Binder design against an S1 motif domain-containing protein from Streptomyces

Target sequence, which may be one domain of the full protein: MRDAWTALKQEFPFGSEVTGTVDRVAPFGIFISIDGGRPGSAFADVAGMHHGGTDGSLVMWPEVGDPVTGVVVDHTDGHEQLKLHLR
Starting design, a 63-residue minibinder: SLDYTYNEVAEIVRRDPEEGAELFKEILREADPGDWSSVIVMMRLLISAEETARIVREVLASQ

Backbone model:
């Protein structure tokens, strides 16, 4: 028997590209739902977002329901969550 | 509060650093502990390492 988190990590190794839908927005990042995972099974923190200037204050953040694509940079075992840097 | 956007937090911190510090403490208290590394990444984009460490220590001392 194989749990869902182990399967998700095997499907999306470091460096792979993932597409999902924004599930929730917080000031420190966005939670992303992907196929084969629970709602919010992927996450992008502020460092993984596009910054629109030298101070980073003009980042255009996706809204809940928007499609997003990112690269897997970490598997966060404590949250069973893929960490993404958005393309 | 977790209802703020990043840009709203950044604007508060820029205009009123003391209000910003209290907001960071509120965010840390409301966030799941596993999200703290991401909250700290956000804080380091907006304030110094020394200020970040002070705020984190204050929240930990209050628990």
């Amino acid at each position: 028997m194989r749990d869902a988190w182990t399967a998700l990590k095997q499907e999306f190794p470091f460096g792979s590209e993932v597409t999902g839908t924004v599930d929730r927005v917080a000031p420190f990042g966005i939670f992303i739902s992907i196929d084969g995972g629970r709602p919010g099974s992927a996450f992008a923190d502020v460092a993984g977002m596009h910054h629109g200037g030298t101070d980073g204050s003009l980042v255009m953040w996706p809204e809940v329901g928007d499609p997003v694509t990112g690269v897997v940079v970490d598997h966060t075992d404590g949250h069973e969550q893929l960490k993404l840097h958005l393309r | 509060s977790l209802d703020y956007t990043y840009n709203e937090v950044a604007e508060i911190v820029r205009r009123d650093p003391e209000e910003g510090a209290e907001l960071f403490k509120e965010i840390l208290r409301e966030a799941d502990p596993g999200d703290w590394s991401s909250v700290i990444v956000m804080m380091r984009l907006l304030i110094s390492a020394e200020e970040t460490a002070r705020i984190v220590r204050e929240v930990l001392a209050s628990q």

S1 domains are best known for binding RNA. The site used here was largely greasy and aromatic. Phe28, Phe31, Phe43, His79 and Gln81 of the target lay together on one side, and Pro27, Val46, Ala47, Leu58, Val59 and Trp61 on the other. Asp45 and Lys83 added charge at the edges. Both the structures and the binding changes described here were computed by a model that scores predicted interfaces; nothing was measured.

In the starting model, helix 1 of the binder placed Tyr6 against the target's Val46 and Trp61, and Asn7 hydrogen-bonded to the backbone of Val59. Ile27 in helix 2 sat on Pro27. Helix 3 supplied the rest: Asp35, Ser38, Val39 and Met42 met Phe28, while Val41 and Leu45 covered Ala47 and Val46. Each round tried its mutations on the reference, meaning the best design so far.

Round 1 carried Y6R and N7W, both in helix 1. Tyr6 had been resting on the target's Val46 and Trp61, and Asn7 had been bonded to the Val59 backbone. Binding of the target by this binder after Y6R and N7W was predicted to deteriorate, so the reference stayed as it was. The model could not place either new side chain with confidence. A likely reason is that Arg6 brought charge to a spot where an aromatic ring had met greasy residues, though the pair was not separated.

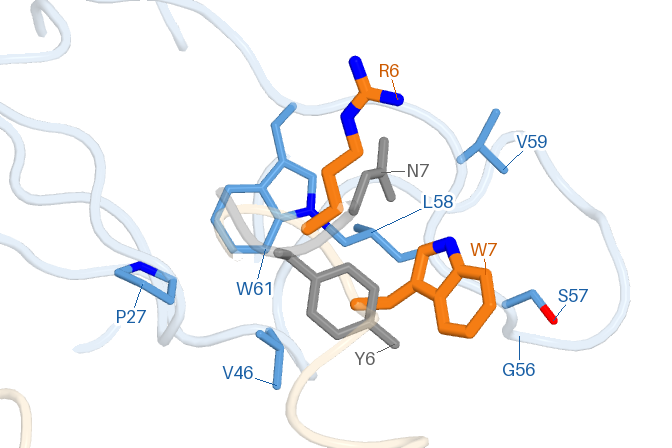
Close-up of Y6R and N7W (old side chains gray, new ones orange, target residues blue), with the target's Val46, Leu58, Val59 and Trp61 among those shown. These views use one predicted model apiece and draw its polar contacts as dashes; only those that persist from model to model count as bonds in the text.

Round 2 carried L2V, in the loop before helix 1, and D35N, in helix 3. Leu2 had only grazed the target's Val25 to Phe28, and Asp35 lay against Phe28. If L2V and D35N were tested together, they should come out level with the reference, according to the model; the reference was kept. Val2 lost its loose contacts, Asn35 stayed against Phe28, and the binder's Val9 gained a contact with Pro27. Asn and Asp are nearly the same size, which probably explains how little changed at position 35.

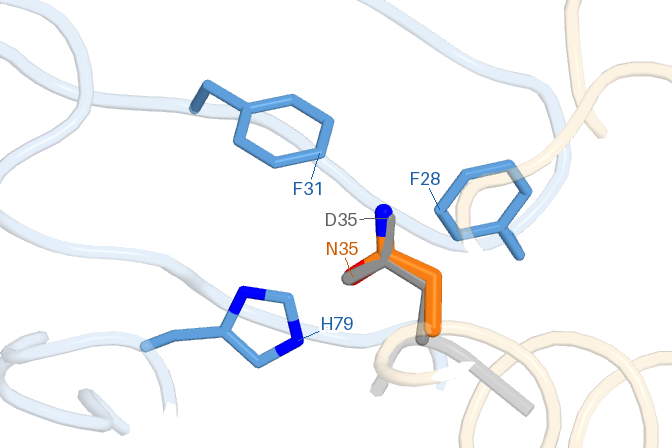
Close-up of D35N, with the target's Phe28, Phe31 and His79.

Round 3 carried D35Y and V41L, both in helix 3. Asp35 had touched only the target's Phe28, and Val41 only Ala47. Predicted binding verdict, D35Y and V41L in the binder: greatly improved. The pair became the new reference. Tyr35 now lay among Phe28, Phe31, Phe43 and His79 and hydrogen-bonded to Gln81, while Leu41 reached Val46 as well as Ala47. Ser38 also gained a hydrogen bond to the target's Asp45. Some contacts went, including the Asn7 bond to Val59. The likely gain was an aromatic ring placed among aromatic residues, but V41L was never tried apart from it.

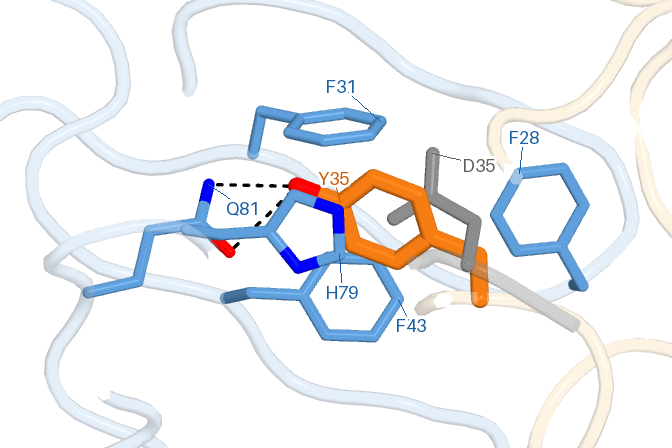
Close-up of D35Y, with the target's Phe28, Phe31, Phe43, His79 and Gln81.

Round 4 carried N7Q, in helix 1, and F24L, in helix 2. In the new reference Asn7 was only loosely near the target's Val59, and Phe24 made no steady contact with the target. Binding of the target by this binder after N7Q and F24L was predicted to improve, and the pair was carried forward. Gln7 hydrogen-bonded to the Val59 backbone, probably because its side chain is longer than that of Asn. Leu24 still had no steady contact, so any effect of F24L would have to be indirect, and the round cannot divide the credit.

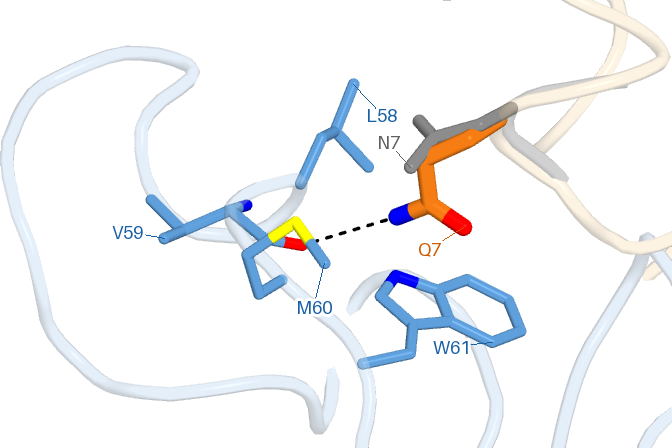
Close-up of N7Q, with the target's Leu58, Val59, Met60 and Trp61.

Round 5 carried Y35R and M42P, both in helix 3. Tyr35 filled the aromatic cluster and bonded to the target's Gln81, and Met42 covered Pro27 and Phe28. If Y35R and M42P were tested, they should come out far behind the reference, by the model's estimate, and they were dropped. Neither new residue was placed with confidence. The charge of Arg35 among aromatic residues may be to blame, though a proline within a helix could account for the result just as well.

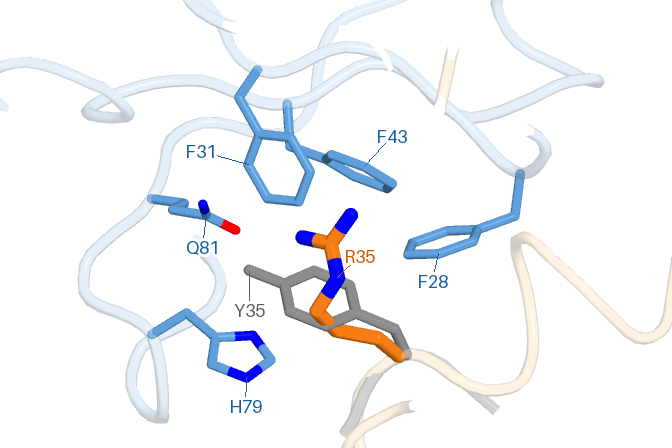
Close-up of Y35R, with the variant laid onto the earlier design's pose, and the target's Phe28, Phe31, Phe43, His79 and Gln81.

Round 6 carried Y4V, in the first loop, and D32S, in the loop before helix 3. Tyr4 made only slight contact with the target's Ala26 and Pro27, whereas Asp32 hydrogen-bonded to His79. Predicted binding verdict, Y4V and D32S in the binder: worsened. The reference did not change. Val4 settled against Pro27, but Ser32 was left with only a slight contact with His79. Losing the negative charge of Asp32 beside that histidine is the likelier cause.

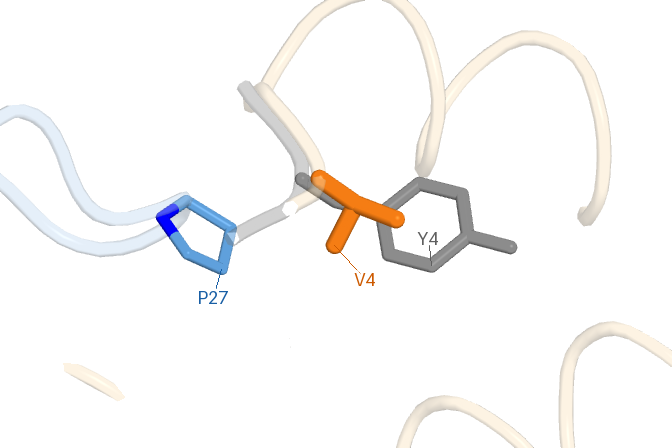
Close-up of Y4V, with the target's Pro27.

Round 7 carried Q7M, in helix 1, and L45F, near the end of helix 3. Gln7 held the backbone of the target's Val59, and Leu45 sat on Val46. Binding of the target by this binder after Q7M and L45F was predicted to deteriorate, and the reference was kept. Met7 turned to Ser57, and Phe45 remained on Val46. Elsewhere, the hydrogen bonds from Asp32 to His79 and from Ser38 to Asp45 disappeared. Phe45 may have been too bulky for its place, but Q7M could equally have contributed.

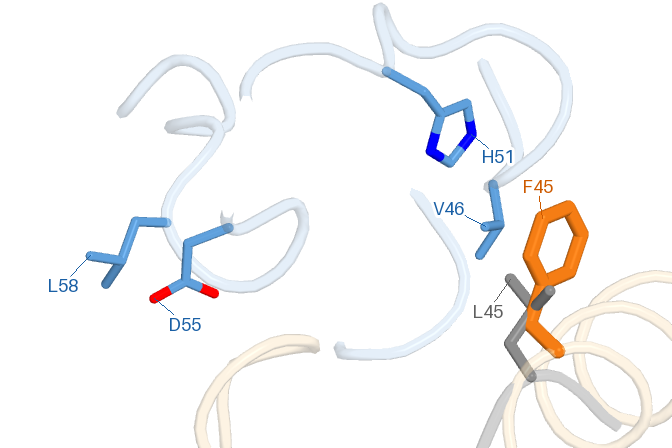
Close-up of L45F, with the target's Val46, His51, Asp55 and Leu58.

Round 8 carried Y4M, in the first loop, and S38I, in helix 3. Tyr4 was still only grazing the target, while Ser38 touched Phe28 and Phe43 and hydrogen-bonded to Asp45. If Y4M and S38I were tested, the prediction was that they should come out far behind the reference, which stood. Ile38 kept all three neighbors but could not make the bond, and Met4 stayed marginal. Ala31 also came away from Phe28, and Leu41 from Ala47. The likely problem was a bulky, greasy side chain beside the charged Asp45.

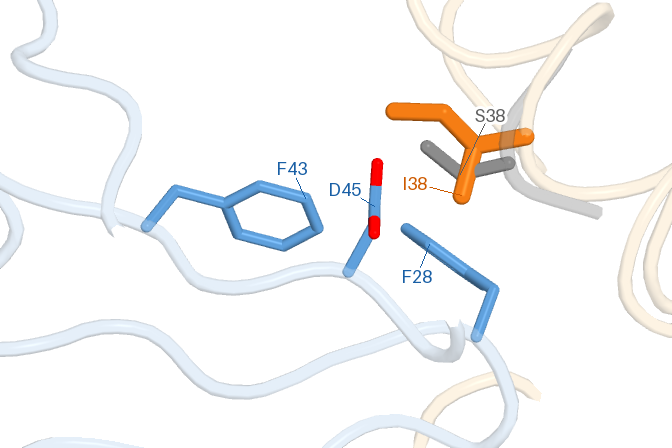
Close-up of S38I, with the target's Phe28, Phe43 and Asp45.

Round 9 carried L2K, D32H and Y35F. Leu2 had loose contacts only, Asp32 bonded to the target's His79, and Tyr35 combined its ring contacts with the bond to Gln81. Predicted binding verdict, L2K, D32H and Y35F in the binder: worsened. None was kept. Phe35 stayed among Phe28, Phe31, Phe43 and His79 but lost Gln81, His32 leaned on His79 without a hydrogen bond, and Lys2 touched nothing steadily. The missing polar contacts at positions 32 and 35 probably mattered, in proportions this round cannot show.

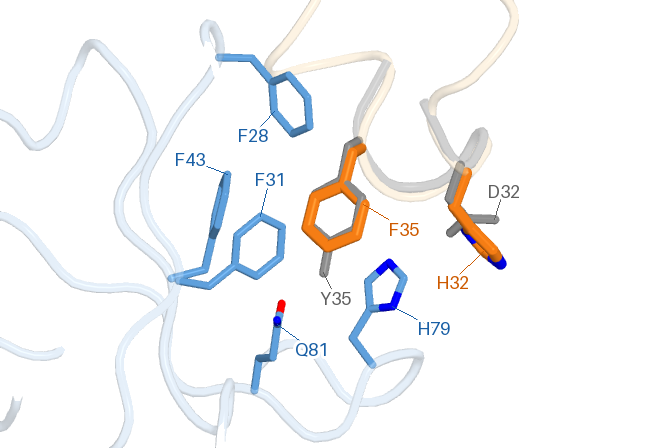
Close-up of Y35F and D32H, with the target's Phe28, Phe31, Phe43, His79 and Gln81.

Round 10 carried D32E and L41F. Asp32 was bonded to the target's His79, and Leu41 lay on Val46 and Ala47. Binding of the target by this binder after D32E and L41F was predicted to deteriorate, so the reference held. Phe41 kept the same two neighbors, but Glu32 only brushed His79. Glu has the charge of Asp on a longer side chain, so length may be what counted there, although the larger Phe41 is not cleared.

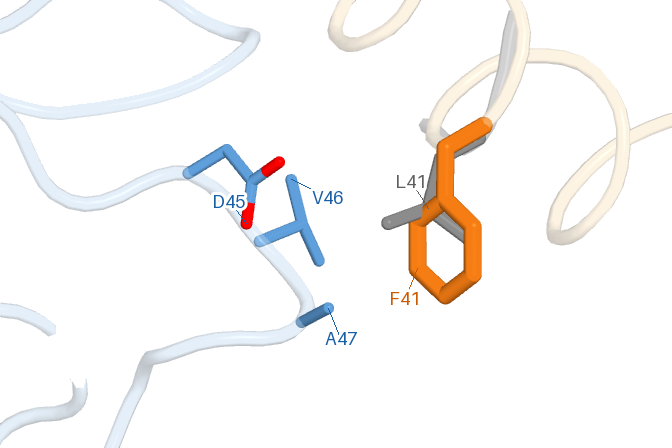
Close-up of L41F, with the target's Asp45, Val46 and Ala47.

Round 11 carried Y4K and S38A. Tyr4 was at the margin of the interface, and Ser38 had its hydrogen bond to the target's Asp45 and its contacts with Phe28 and Phe43. If Y4K and S38A were tested, they should come out level with the reference, the model suggested, and the reference was left alone. Ala38 stayed on the two phenylalanines without the bond, and Lys4 remained marginal. The bond from Asp32 to His79 was also gone, while Leu41 gained Asp45. Ala is small like Ser, which probably let helix 3 keep its place.

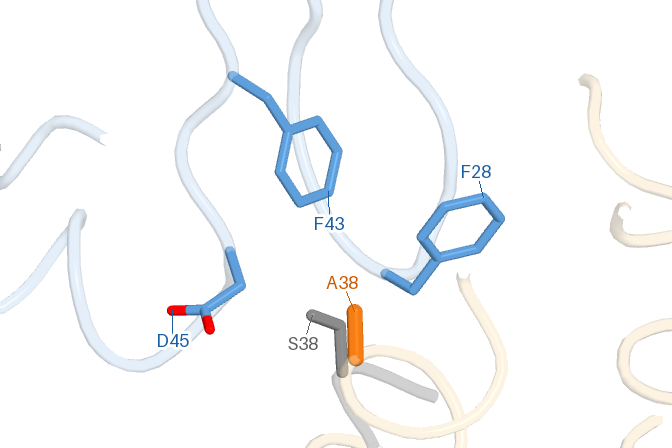
Close-up of S38A, with the target's Phe28, Phe43 and Asp45.

Round 12 carried Y4W and Y35W. Tyr4 had its usual slight contact, and Tyr35 was in the aromatic cluster with its bond to the target's Gln81. Predicted binding verdict, Y4W and Y35W in the binder: much worsened. The reference remained. Trp35 touched all the same residues but made no hydrogen bond to Gln81, and Trp4 gained nothing. The bonds from Asp32 and Ser38 were lost too. The larger Trp35 was probably a poorer fit than Tyr.

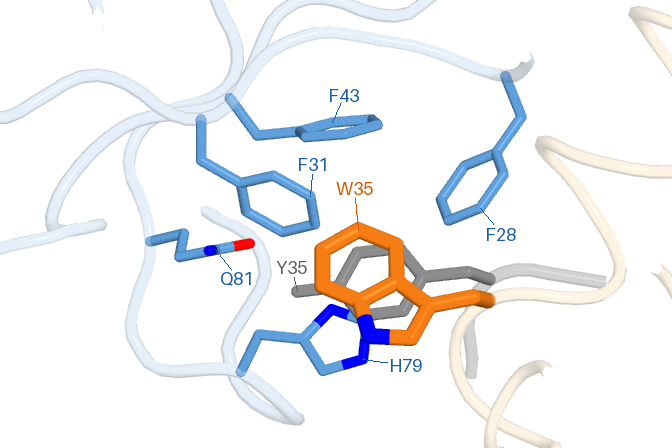
Close-up of Y35W, with the target's Phe28, Phe31, Phe43, His79 and Gln81.

Round 13 carried L2I, Y4M and I27W. Leu2 and Tyr4 were peripheral, while Ile27 in helix 2 sat on the target's Pro27. Binding of the target by this binder after L2I, Y4M and I27W was predicted to deteriorate sharply, and all three were dropped. Trp27 covered Phe28 as well as Pro27, yet Ala31 lost its contact with Phe28. The contacts alone do not explain so large a drop; the bulk of Trp27 is one possible cause.

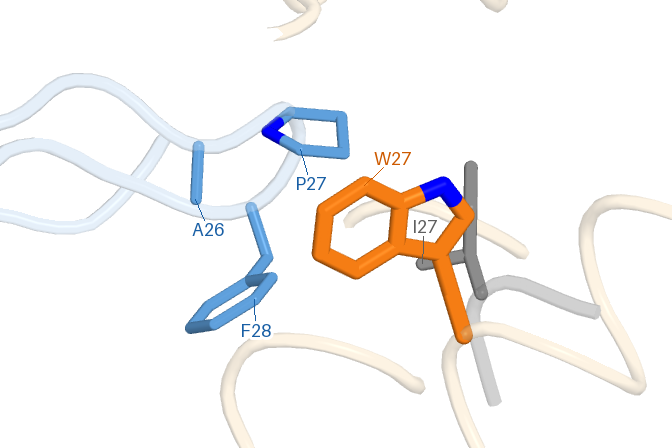
Close-up of I27W, with the target's Ala26, Pro27 and Phe28.

Round 14 carried S38R and L41K, both in helix 3. Ser38 was bonded to the target's Asp45, and Leu41 lay on Val46 and Ala47. If S38R and L41K were tested, they should come out far behind the reference, on the model's reckoning, and the reference stood. Arg38 hydrogen-bonded to Gln81, and Lys41 formed a salt bridge with Asp45. However, Lys41 also came near the target's Lys83, a like charge, and gave up its greasy neighbors. Tyr6, Val9 and Ala31 lost contacts as well, so the new polar bonds probably did not repay the cost.

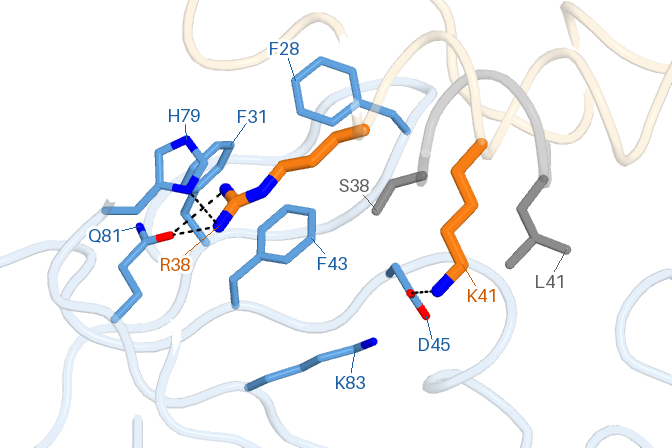
Close-up of S38R and L41K, with the target's Phe28, Phe43, Asp45, His79, Gln81 and Lys83 among those shown.

Round 15 carried L2V and L45M. Leu2 was loosely placed, and Leu45 sat on the target's Val46. Predicted binding verdict, L2V and L45M in the binder: steady. The reference was not replaced. Met45 stayed on Val46, and Val2 had no steady contact. Met and Leu are both greasy and similar in size, which likely explains the small effect.

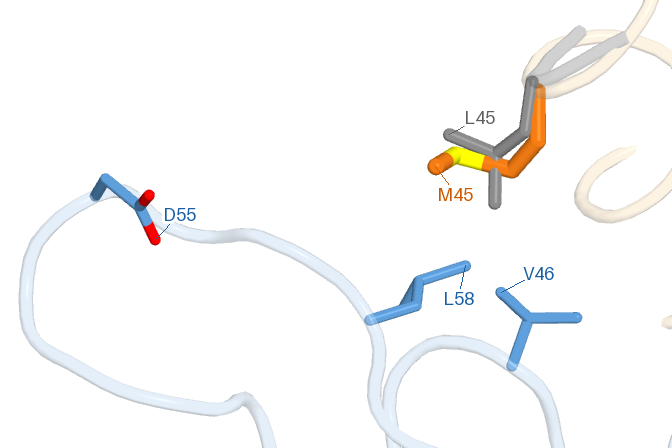
Close-up of L45M, with the target's Val46, Asp55 and Leu58.

Round 16 carried Q7M, I27V and M42E. Gln7 held the backbone of the target's Val59, Ile27 sat on Pro27, and Met42 covered Pro27 and Phe28. Binding of the target by this binder after Q7M, I27V and M42E was predicted to deteriorate badly, and the reference was kept. None of the three new residues was placed with confidence. The charge of Glu42 against a greasy surface is the likeliest cause, but the mutations were not separated.

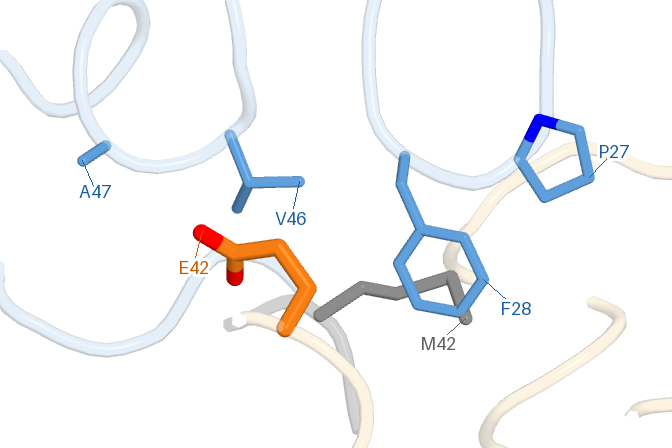
Close-up of M42E, with the target's Pro27, Phe28, Val46 and Ala47.

Round 17 carried Y6I, Q7M and A31V. Tyr6 lay on the target's Pro27 and Trp61, Gln7 bonded to the Val59 backbone, and Ala31 touched Phe28. If Y6I, Q7M and A31V were tested, they should come out ahead of the reference, the model predicted, and they became the new one. Ile6 met Leu58 as well as Pro27 and Trp61, Met7 covered Leu58 and Val59, and Val31 stayed on Phe28. In exchange, Ile27 and Leu41 lost their listed contacts. More greasy surface around Leu58 probably helped, but the three share the credit.

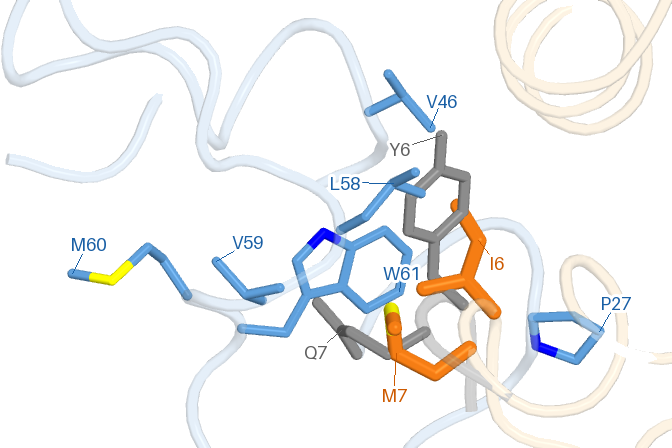
Close-up of Y6I and Q7M, with the target's Pro27, Val46, Leu58, Val59 and Trp61 among those shown.

Round 18 carried L2V and V31L. Leu2 touched the target's Arg24 to Phe28 lightly, and Val31 sat on Phe28. Predicted binding verdict, L2V and V31L in the binder: worsened. Both were dropped. Leu31 kept Phe28, Val2 kept only light contact with Arg24 and Pro27, and Met7 lost Val59. L2V had twice been part of a level pair, so the larger Leu31 is the likelier cause, though this is not proven.

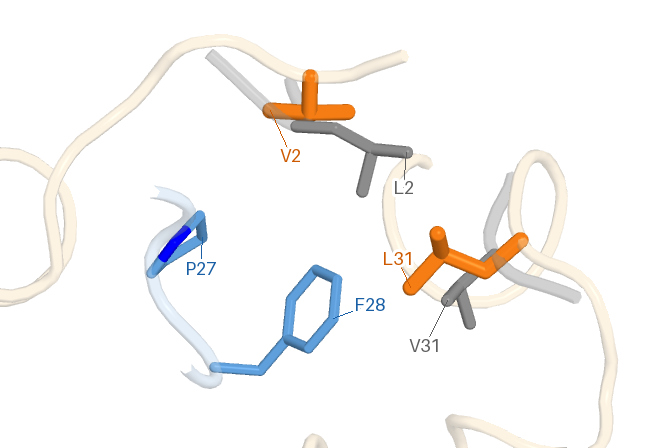
Close-up of L2V and V31L, with the target's Pro27 and Phe28.

The best design was therefore the one from round 17, which differs from the start by Y6I, N7M, F24L, A31V, D35Y and V41L. It was predicted to bind far better than the starting design, and its interface was modelled with confidence.

Final design: SLDYTIMEVAEIVRRDPEEGAELLKEILREVDPGYWSSVILMMRLLISAEETARIVREVLASQ

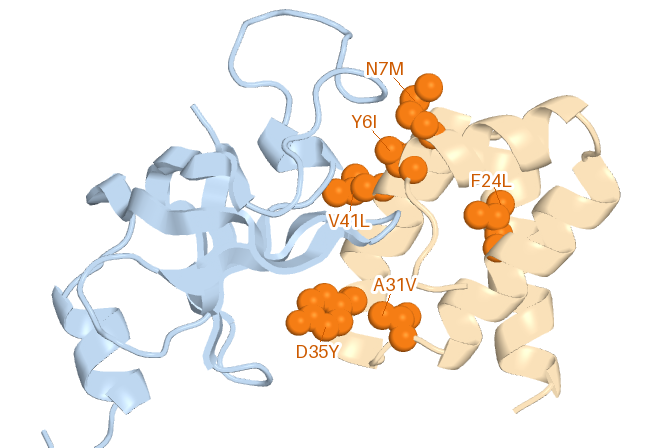
The whole final complex, target pale blue and binder pale orange, with the side chains that differ from the start as orange spheres.

What the predictions favor is a binder that puts one aromatic side chain with a polar tip into the cluster of Phe28, Phe31, Phe43 and His79. Position 35 does this with Tyr, which also bonds to Gln81. Phe, Trp and Arg there all came in rounds that fell behind, and Asn did no better than the original Asp.

Around it, each position seems to want its own kind of side chain. Position 32 favors Asp, which can bond to His79; Ser, His and Glu all appeared in losing rounds. Position 38 favors something small: Ala came out level with Ser, while Ile and Arg were in rounds that fell far behind. Positions 41, 42 and 45 favor medium-sized greasy side chains over Val46, Ala47, Pro27 and Phe28, with Leu and Met looking interchangeable at 45. In helix 1, Ile6 and Met7 suit the patch of Leu58, Val59 and Trp61 when they come together with Val31. Met7 also appeared in two losing rounds with other partners, so it should not be relied on alone.

The things to avoid are charge on the greasy surfaces, proline within helix 3, and extra bulk at positions 27, 31, 35, 38 and 45. Positions 2 and 4 touch the target only lightly, and changes there brought no clear gain. Most of these lessons rest on mutations made together, so single changes would be the best way to check them.